# Nanobody recognition of a DUF3006 protein

The target is a DUF3006 domain-containing protein from an unclassified *Sporosarcina*.

Target sequence: MQRVVTGYIDRIEEERFAVLLVKDTGEEFITDVTALPESAREGVYLTITLTDGEITQLVIDRQETEVMEQKIEEQLKKIKSRSKGSRFKRG

Starting nanobody, numbered sequentially: QVQLQESGGGLVQAGGSLTLSCAVSGLTLSTGTMGWFRQAPGKEREFVAAIRWSSGSTYYTDSVKGRFTISRDNAKNTVFLQMNSLKPEDTAVYYCAAARAIIVGAYAYEKFYNYWGQGTQVTVSS

The predicted pose of the binder on its target:
Amino acid sequence: MQRVVTGYIDRIEEERFAVLLVKDTGEEFITDVTALPESAREGVYLTITLTDGEITQLVIDRQETEVMEQKIEEQLKKIKSRSKGSRFKRG
Amino acid sequence: QVQLQESGGGLVQAGGSLTLSCAVSGLTLSTGTMGWFRQAPGKEREFVAAIRWSSGSTYYTDSVKGRFTISRDNAKNTVFLQMNSLKPEDTAVYYCAAARAIIVGAYAYEKFYNYWGQGTQVTVSS
């Protein structure tokens, strides 16, 4: 059976294994980084195609990645509009 | 809260058969990966077999291929390891392990298994 889900690269372990999290279900996949599309890195969203429990396609979801980047930028603007701590790293 | 309980270990003669069971409680096994590992005296723990719960896809270390079969029973929330044609070098403590992740290509890597049983001894006499 084929499933198509949206997920993201949560982290890369030991420069070899990518941990993927599915957006809607919270499912975790652990796969070799060589299976990742070119330019994929931590925080990038992917369209993940599964056939019989195997990953058969991983494609960067540029639209979802951009949506999430915009949401993060908006949250940072809200944080910076509070003057305390916005210029320095320590809270 | 999550518990893995192995059973079925024991003493068996070379050439014999044994079935290990691993009952899982506190974890819904609709997805994820189950594995069997073993540790012989004085050796590092090594991967034996894994099964992805949803697809039923299986993986085996080379030394057990054709002799061992991992399987699952969805209704009983249980994973099995059928061991045939046992050899003295199969003597070890066998551990059941569970990962919440669907492991695709890293099934032998212990750090990706979140839960572990206490182990069951398998002794194969010559």
């Amino acid at each position: 059976m084929q499933r198509v889900v949206t997920g993201y690269i949560d982290r890369i372990e030991e420069e070899r294994f990518a941990v993927l999290l599915v957006k809607d279900t919270g499912e975790e996949f652990i796969t070799d980084v060589t299976a990742l599309p070119e330019s994929a890195r931590e925080g990038v969203y992917l369209t993940i195609t599964l056939t019989d429990g195997e990953i058969t396609q991983l494609v960067i979801d540029r639209q979802e990645t951009e949506v999430m980047e915009q949401k993060i930028e908006e949250q940072l603007k809200k944080i910076k509009s509070r003057s305390k701590g916005s210029r320095f790293k320590r809270g | 809260q999550v518990q893995l309980q192995e059973s079925g270990g024991g003493l068996v003669q070379a050439g014999g058969s044994l079935t290990l069971s691993c009952a899982v409680s506190g974890l819904t096994l609709s997805t994820g990966t189950m594995g069997w590992f073993r540790q012989a005296p004085g050796k590092e723990r090594e991967f034996v077999a894994a099964i992805r719960w949803s697809s039923g896809s299986t993986y085996y270390t080379d030394s057990v291929k054709g002799r061992f079969t991992i399987s699952r029973d969805n209704a009983k929330n249980t994973v099995f390891l059928q061991m045939n044609s046992l050899k003295p070098e199969d003597t070890a403590v066998y551990y059941c392990a569970a990962a919440r992740a669907i492991i695709v290509g890293a099934y032998a890597y212990e750090k990706f298994y979140n839960y572990w049983g206490q182990g069951t001894q398998v002794t194969v006499s010559s």

All structures and outcomes here are computed predictions, not laboratory measurements.

## 1. Ala101 and Ile102

The first variant puts asparagine in place of Ala101 and glutamate in place of Ile102, in the nanobody's CDR3 loop. The starting design cannot be placed reliably on the target, so its contacts are unknown. Predicted binding is weaker, and the variant, equally hard to place, is dropped.

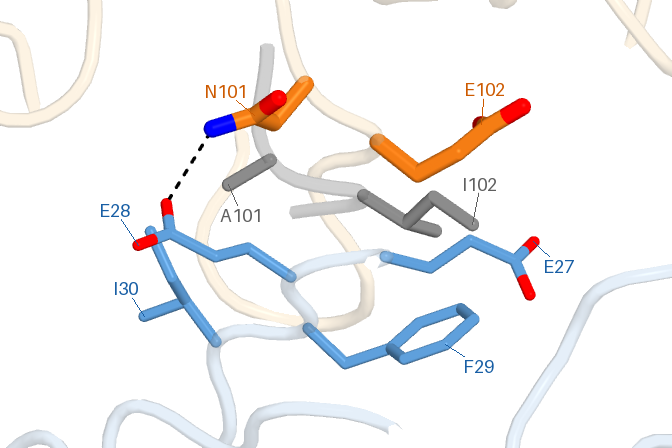
Asparagine at 101 and glutamate at 102 (orange, old side chains gray) near target Glu28, Phe29 and Ile30 (blue). Each close-up shows one of several predicted models, with close polar atoms joined by dashes; a bond that most other predictions lack is treated as absent in the text.

## 2. Ala101 and Gly105

Lysine in place of Ala101 is paired with tryptophan in place of Gly105, again in CDR3. The pair is predicted to weaken binding and is discarded. No dependable structure shows why.

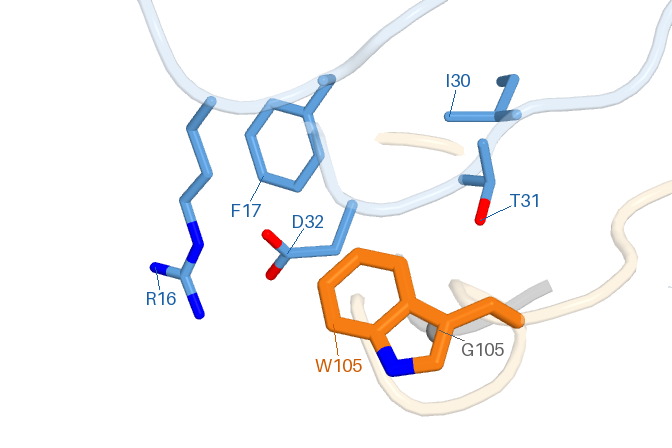
Tryptophan at 105 near target Phe17, Ile30 and Asp32.

## 3. Phe112

Leucine in place of Phe112 removes an aromatic ring from CDR3. Predicted binding weakens, so the starting design stands. The interface remains unresolved.

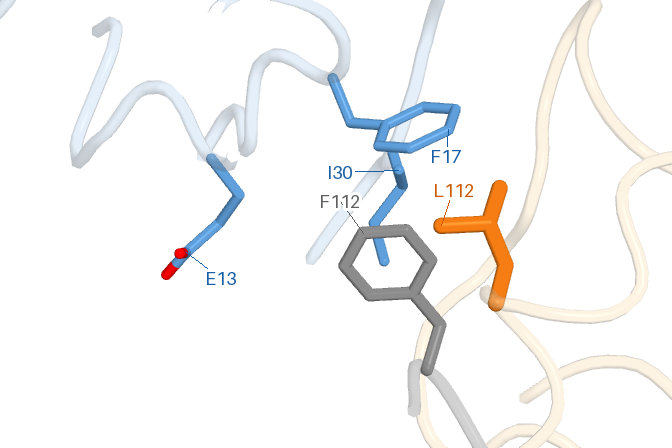
Leucine at 112 with target Glu13, Phe17 and Ile30.

## 4. Val104

Glutamine in place of Val104 gives CDR3 a longer, polar side chain. Predicted binding is stronger, making this the best design so far.

The complex is now well defined. Gln104 pairs backbone to backbone with target Ile30, lies against target Glu54 and Ile55, and hydrogen-bonds to the latter's backbone. Its amide, which valine lacks, probably anchors the loop across two target strands.

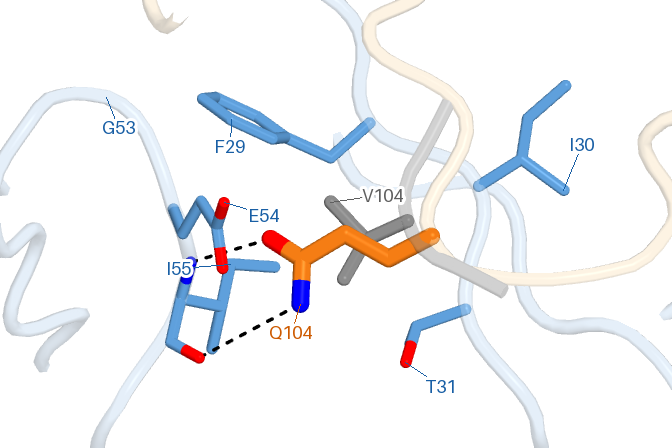
Glutamine at 104 with target Ile30, Glu54 and Ile55.

## 5. Tyr109

Arginine goes in place of Tyr109, a CDR3 residue that touches and hydrogen-bonds to target Glu14. Predicted binding is essentially unchanged, and tyrosine stays. The arginine forms a salt bridge with target Glu14 and rests on Phe17, but repulsion from the target's nearby Arg16 may cancel the benefit.

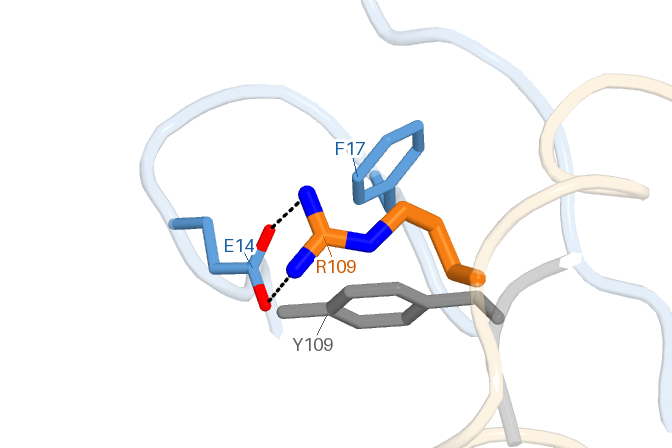
Arginine at 109 with target Glu14 and Phe17.

## 6. Arg100 and Ile103

This variant has lysine in place of Arg100 and valine in place of Ile103, CDR3 residues that only graze target Glu28 and Ile30, respectively. Predicted binding is weaker, and neither is kept. The nanobody's placement becomes uncertain, which such light contacts do not explain.

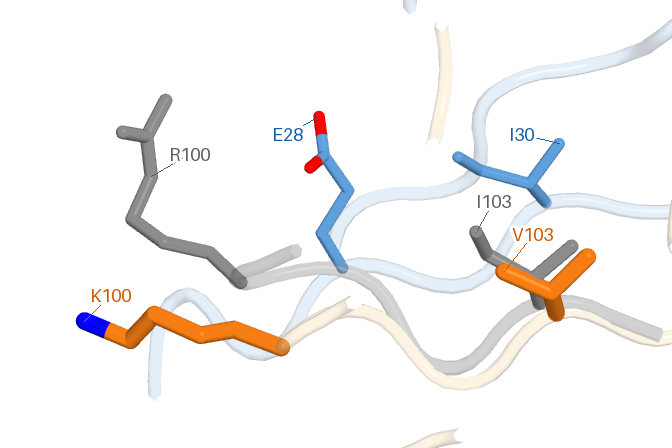
Lysine at 100 and valine at 103 near target Glu28 and Ile30.

## 7. Ser55

In CDR2, asparagine goes in place of Ser55, which brushes target Asp52 and Glu54. Predicted binding holds steady, and serine remains. Asparagine makes the same marginal contacts, apparently adding nothing.

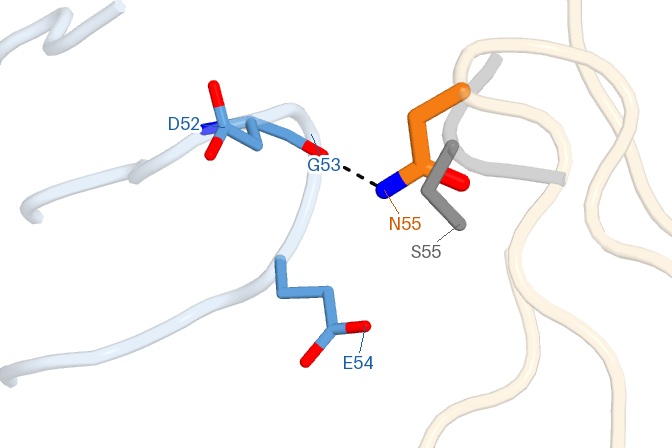
Asparagine at 55 near target Asp52 and Glu54.

## 8. Ser57 and Gln104

Phenylalanine in place of Ser57 accompanies valine in place of Gln104. The CDR2 serine hydrogen-bonds to target Glu54, while the glutamine spans target Ile30 and Ile55. The combination is predicted to weaken binding and is rejected. No reliable complex remains, plausibly because the glutamine anchor is gone, though phenylalanine may contribute.

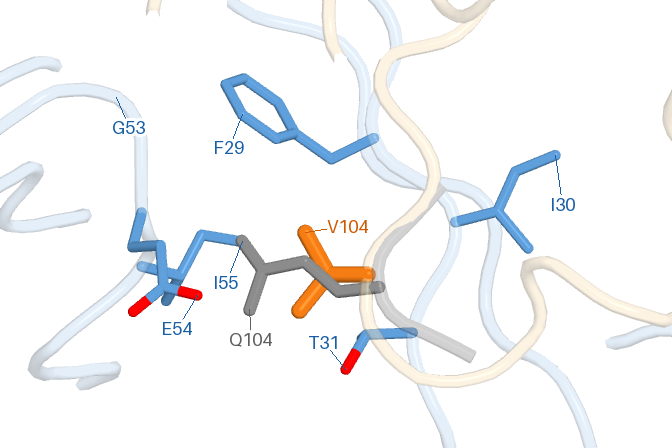
Valine at 104 with target Ile30, Glu54 and Ile55.

## 9. Ser55 and Ile102

Arginine goes in place of both Ser55 and Ile102. The serine skims target Asp52 and Glu54; the isoleucine rests on target Phe29 and pairs its backbone with target Glu28 and Ile30. Predicted binding is weaker, and both are dropped. The new contacts are uncertain, but a charge may be ill suited to the nonpolar face of target Phe29.

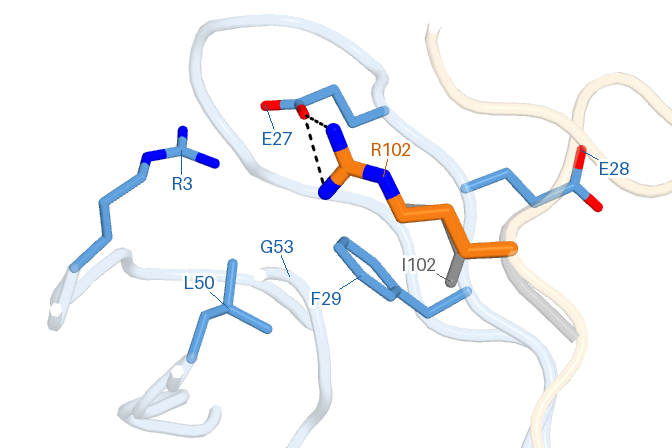
Arginine at 102 near target Glu28, Phe29 and Leu50.

## 10. Ser54

Asparagine in place of Ser54 enlarges a CDR2 residue in faint contact with target Gly53. With no appreciable change in predicted binding, serine is retained. The contact stays just as faint.

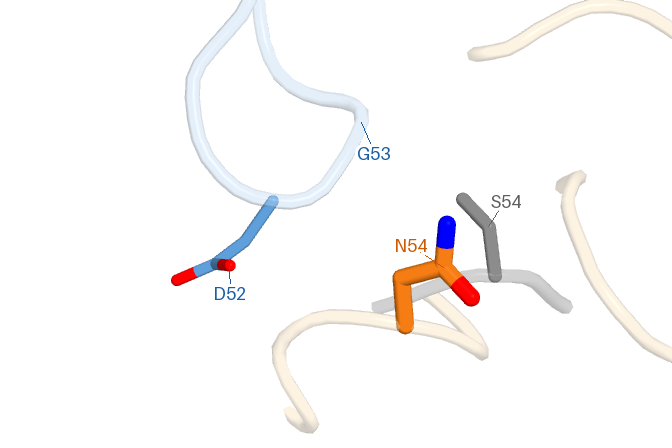
Asparagine at 54 near target Asp52 and Gly53.

## 11. Arg52 and Ser55

CDR2 receives lysine in place of Arg52, which salt-bridges to target Glu54, and alanine in place of the lightly engaged Ser55. Predicted binding is about the same, and neither is adopted. Lysine preserves the bridge and its packing, probably explaining the tolerance. Meanwhile, nanobody Tyr109 shifts its hydrogen bond from target Glu14 to Arg16, and nanobody Lys111 settles against that glutamate.

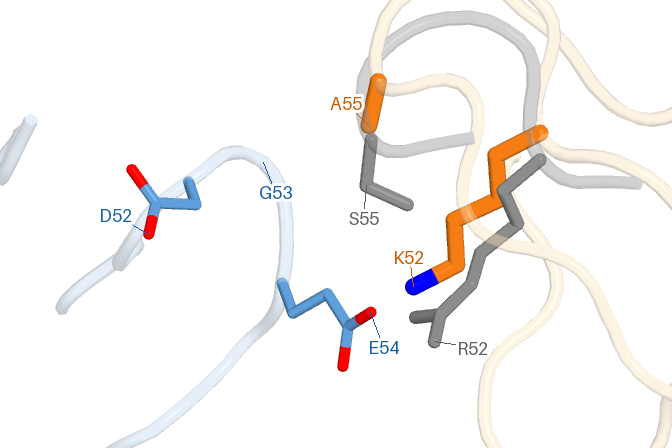
Lysine at 52 and alanine at 55 near target Asp52 and Glu54.

## 12. Ile102 and Phe112

Phenylalanine in place of Ile102 comes with glutamine in place of Phe112. The isoleucine lies on target Phe29, and Phe112 nestles against target Glu13, Phe17 and Ile30. Predicted binding is far weaker, and the variant is discarded. Its geometry is unreliable; crowding at 102, lost aromatic packing at 112, or both could be responsible.

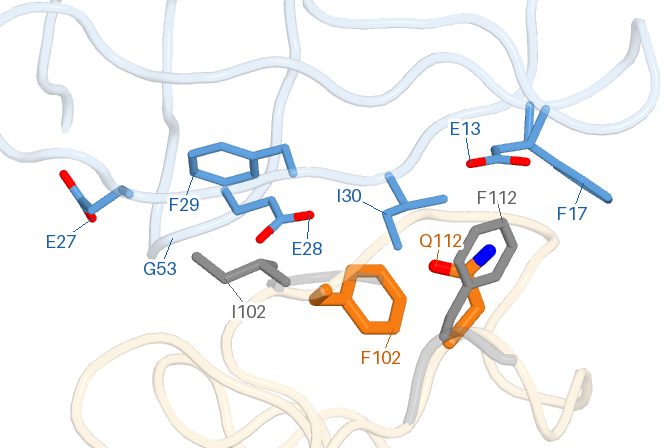
Phenylalanine at 102 and glutamine at 112, overlaid on the earlier design's pose, with target Phe17, Phe29 and Ile30.

## 13. Ser55 and Ile103

Lysine goes in place of Ser55, at the edge of target Asp52 and Glu54, and alanine in place of Ile103, which grazes target Ile30. Together they are predicted to weaken binding greatly, and neither survives. The complex loses definition. Since position 55 tolerates asparagine and alanine, suspicion falls on shortening Ile103, although lysine cannot be cleared.

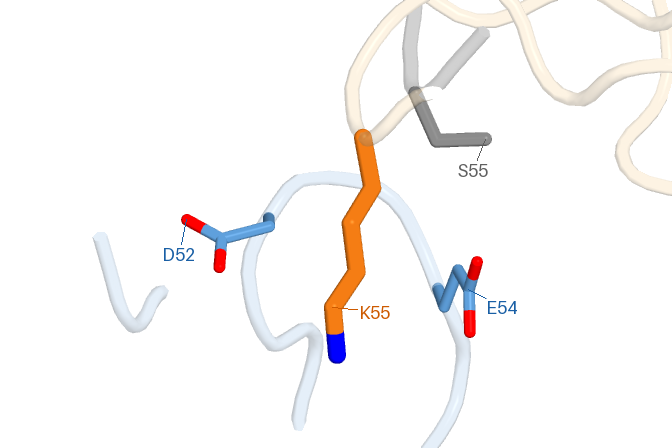
Lysine at 55 near target Asp52 and Glu54.

## 14. Arg52 and Ala108

Isoleucine in place of Arg52 is combined with glycine in place of Ala108. The arginine salt-bridges to target Glu54, whereas the CDR3 alanine has no consistent target partner. Predicted binding strengthens, and this becomes the best design so far.

Ile52 still lies against target Glu54, so that salt bridge appears dispensable. Gly108 gains no steady contact but may let the loop adjust. The two contributions cannot be separated.

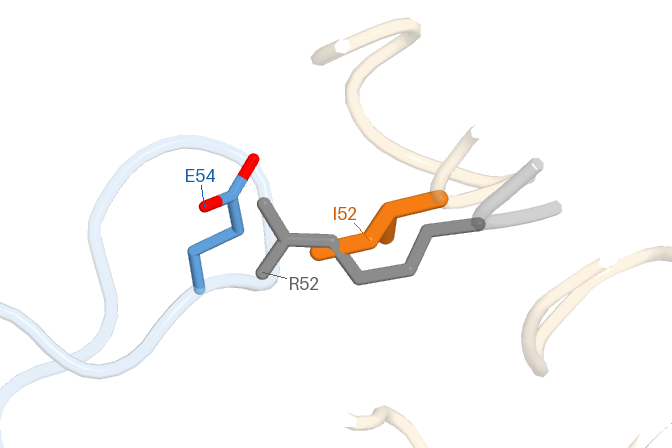
Isoleucine at 52 beside target Glu54.

## 15. Tyr59 and Ala101

Here phenylalanine goes in place of Tyr59, a CDR2 hydrogen-bond partner of target Glu54, and serine in place of Ala101, which sits against target Glu28 and Ile30. Predicted binding is weaker, so both are set aside. Phe59 loses steady target contact, while Ser101 keeps its packing and adds a hydrogen bond to target Glu28. That bond may not repay the lost one, or the cost of a hydroxyl beside nonpolar surface.

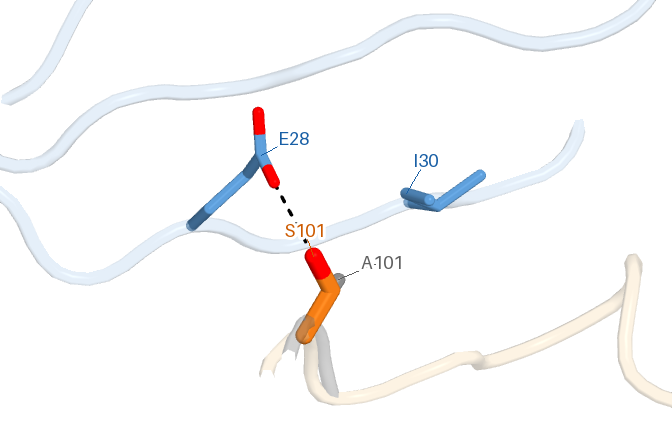
Serine at 101 with target Glu28 and Ile30.

## 16. Ala106

Glycine in place of Ala106 trims a CDR3 residue that leans on target Phe17. Predicted binding is much stronger, and the substitution is carried forward.

Gly106 scarcely reaches that ring, but its neighbors engage: nanobody Gly105 gains a backbone hydrogen bond with target Ile30, and nanobody Ile103 packs against the same residue. In CDR2, Ser54 now bonds to the backbone of target Asp52. Losing the methyl group, or gaining backbone freedom, probably lets the loop seat more closely.

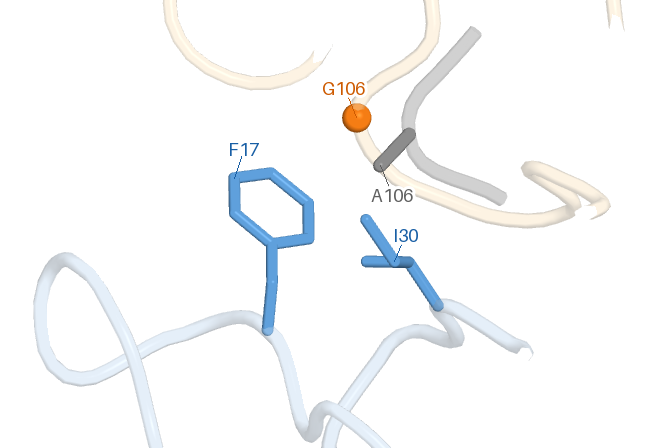
Glycine at 106 with target Phe17 and Ile30.

## 17. Ser57 and Lys111

Arginine goes in place of both Ser57, hydrogen-bonded to target Glu54, and CDR3's Lys111, salt-bridged to target Glu13 and Glu14. Predicted binding hardly moves, and neither is retained. Arg111 keeps its bridges, Arg57 forms one with target Glu54, and nanobody Tyr109 bonds to target Arg16. Nanobody Ser54 loses its bond to target Asp52, perhaps offsetting these gains.

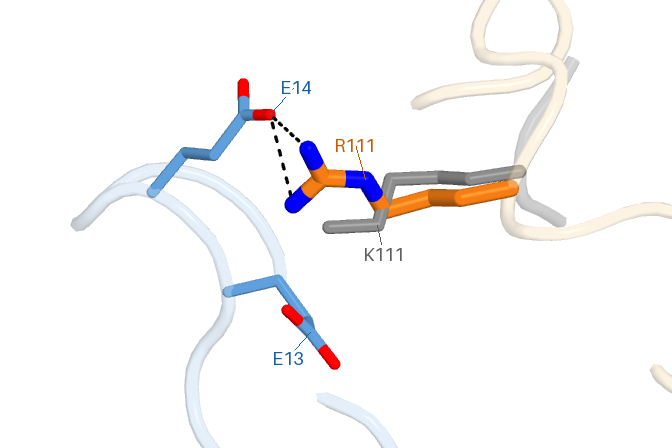
Arginine at 111 with target Glu13 and Glu14.

## 18. Ile102 and Tyr109

Valine in place of Ile102 joins arginine in place of Tyr109. The isoleucine runs along target Glu28 to Ile30, and the tyrosine lies against target Glu14 and Phe17. The pair is predicted to strengthen binding, giving a new best design so far.

Val102 preserves the backbone pairing and the contact with target Phe29. Arg109 again bridges to target Glu14 and touches Phe17, close to Arg16. This arginine is neutral in variant 5, which hints at a better fit for valine, but the loop has since changed and either could contribute.

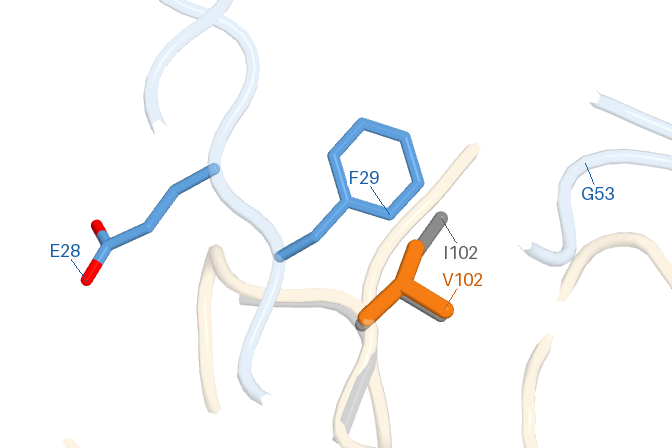
Valine at 102 with target Glu28 and Phe29.

## 19. Tyr59 and Ile103

Valine goes in place of Tyr59, now only skirting target Glu54, and glycine in place of Ile103, now seated on target Ile30. Predicted binding falls sharply, and the variant is rejected. No trustworthy complex remains. Every variant that shortens Ile103 fares worse, suggesting that its bulk supports the loop, though each carries a second substitution.

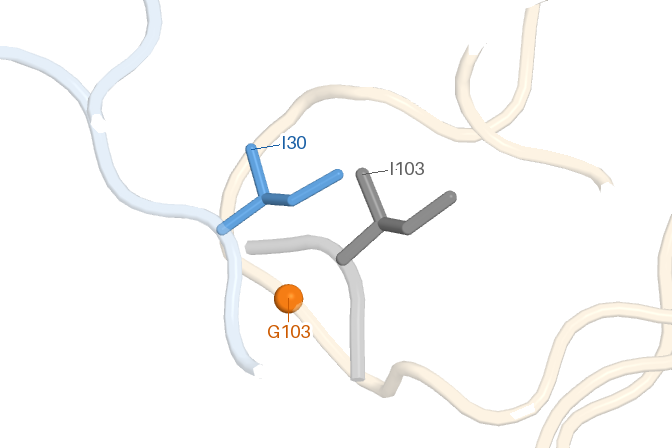
Glycine at 103 near target Ile30.

## What the predictions favor

Variant 18 is the best overall, with a confidently modelled interface and far stronger predicted binding than the start. It carries Ile52, Val102, Gln104, Gly106, Gly108 and Arg109.

Final sequence: QVQLQESGGGLVQAGGSLTLSCAVSGLTLSTGTMGWFRQAPGKEREFVAAIIWSSGSTYYTDSVKGRFTISRDNAKNTVFLQMNSLKPEDTAVYYCAAARAVIQGGYGREKFYNYWGQGTQVTVSS

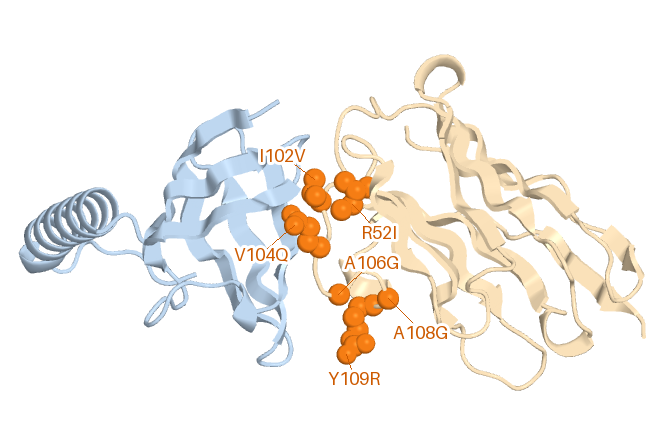
The final complex, with the target pale blue, the nanobody pale orange and side chains that differ from the start as orange spheres.

The predictions favor a CDR3 whose backbone, at positions 102, 104 and 105, pairs with the target strand from Glu28 to Ile30. The clearest gains come from glutamine at 104, which reaches target Ile55, and glycine at 106, which seems to permit a closer fit. Nonpolar packing surrounds this pairing: alanine at 101, a compact branched residue at 102, isoleucine at 103 and phenylalanine at 112.

On the flanks, positive side chains at 109 and 111 complement the target's Glu13 and Glu14 patch, while CDR2 serines hydrogen-bond to target Asp52 and Glu54. Position 52 packs without needing a charge, and adding positive charge to CDR2 brings no predicted gain.

Judging mostly from paired substitutions, the changes to avoid are charged or aromatic residues at 102, smaller ones at 103, bulk at 105, and loss of Gln104, the Tyr59 hydroxyl or the Phe112 ring.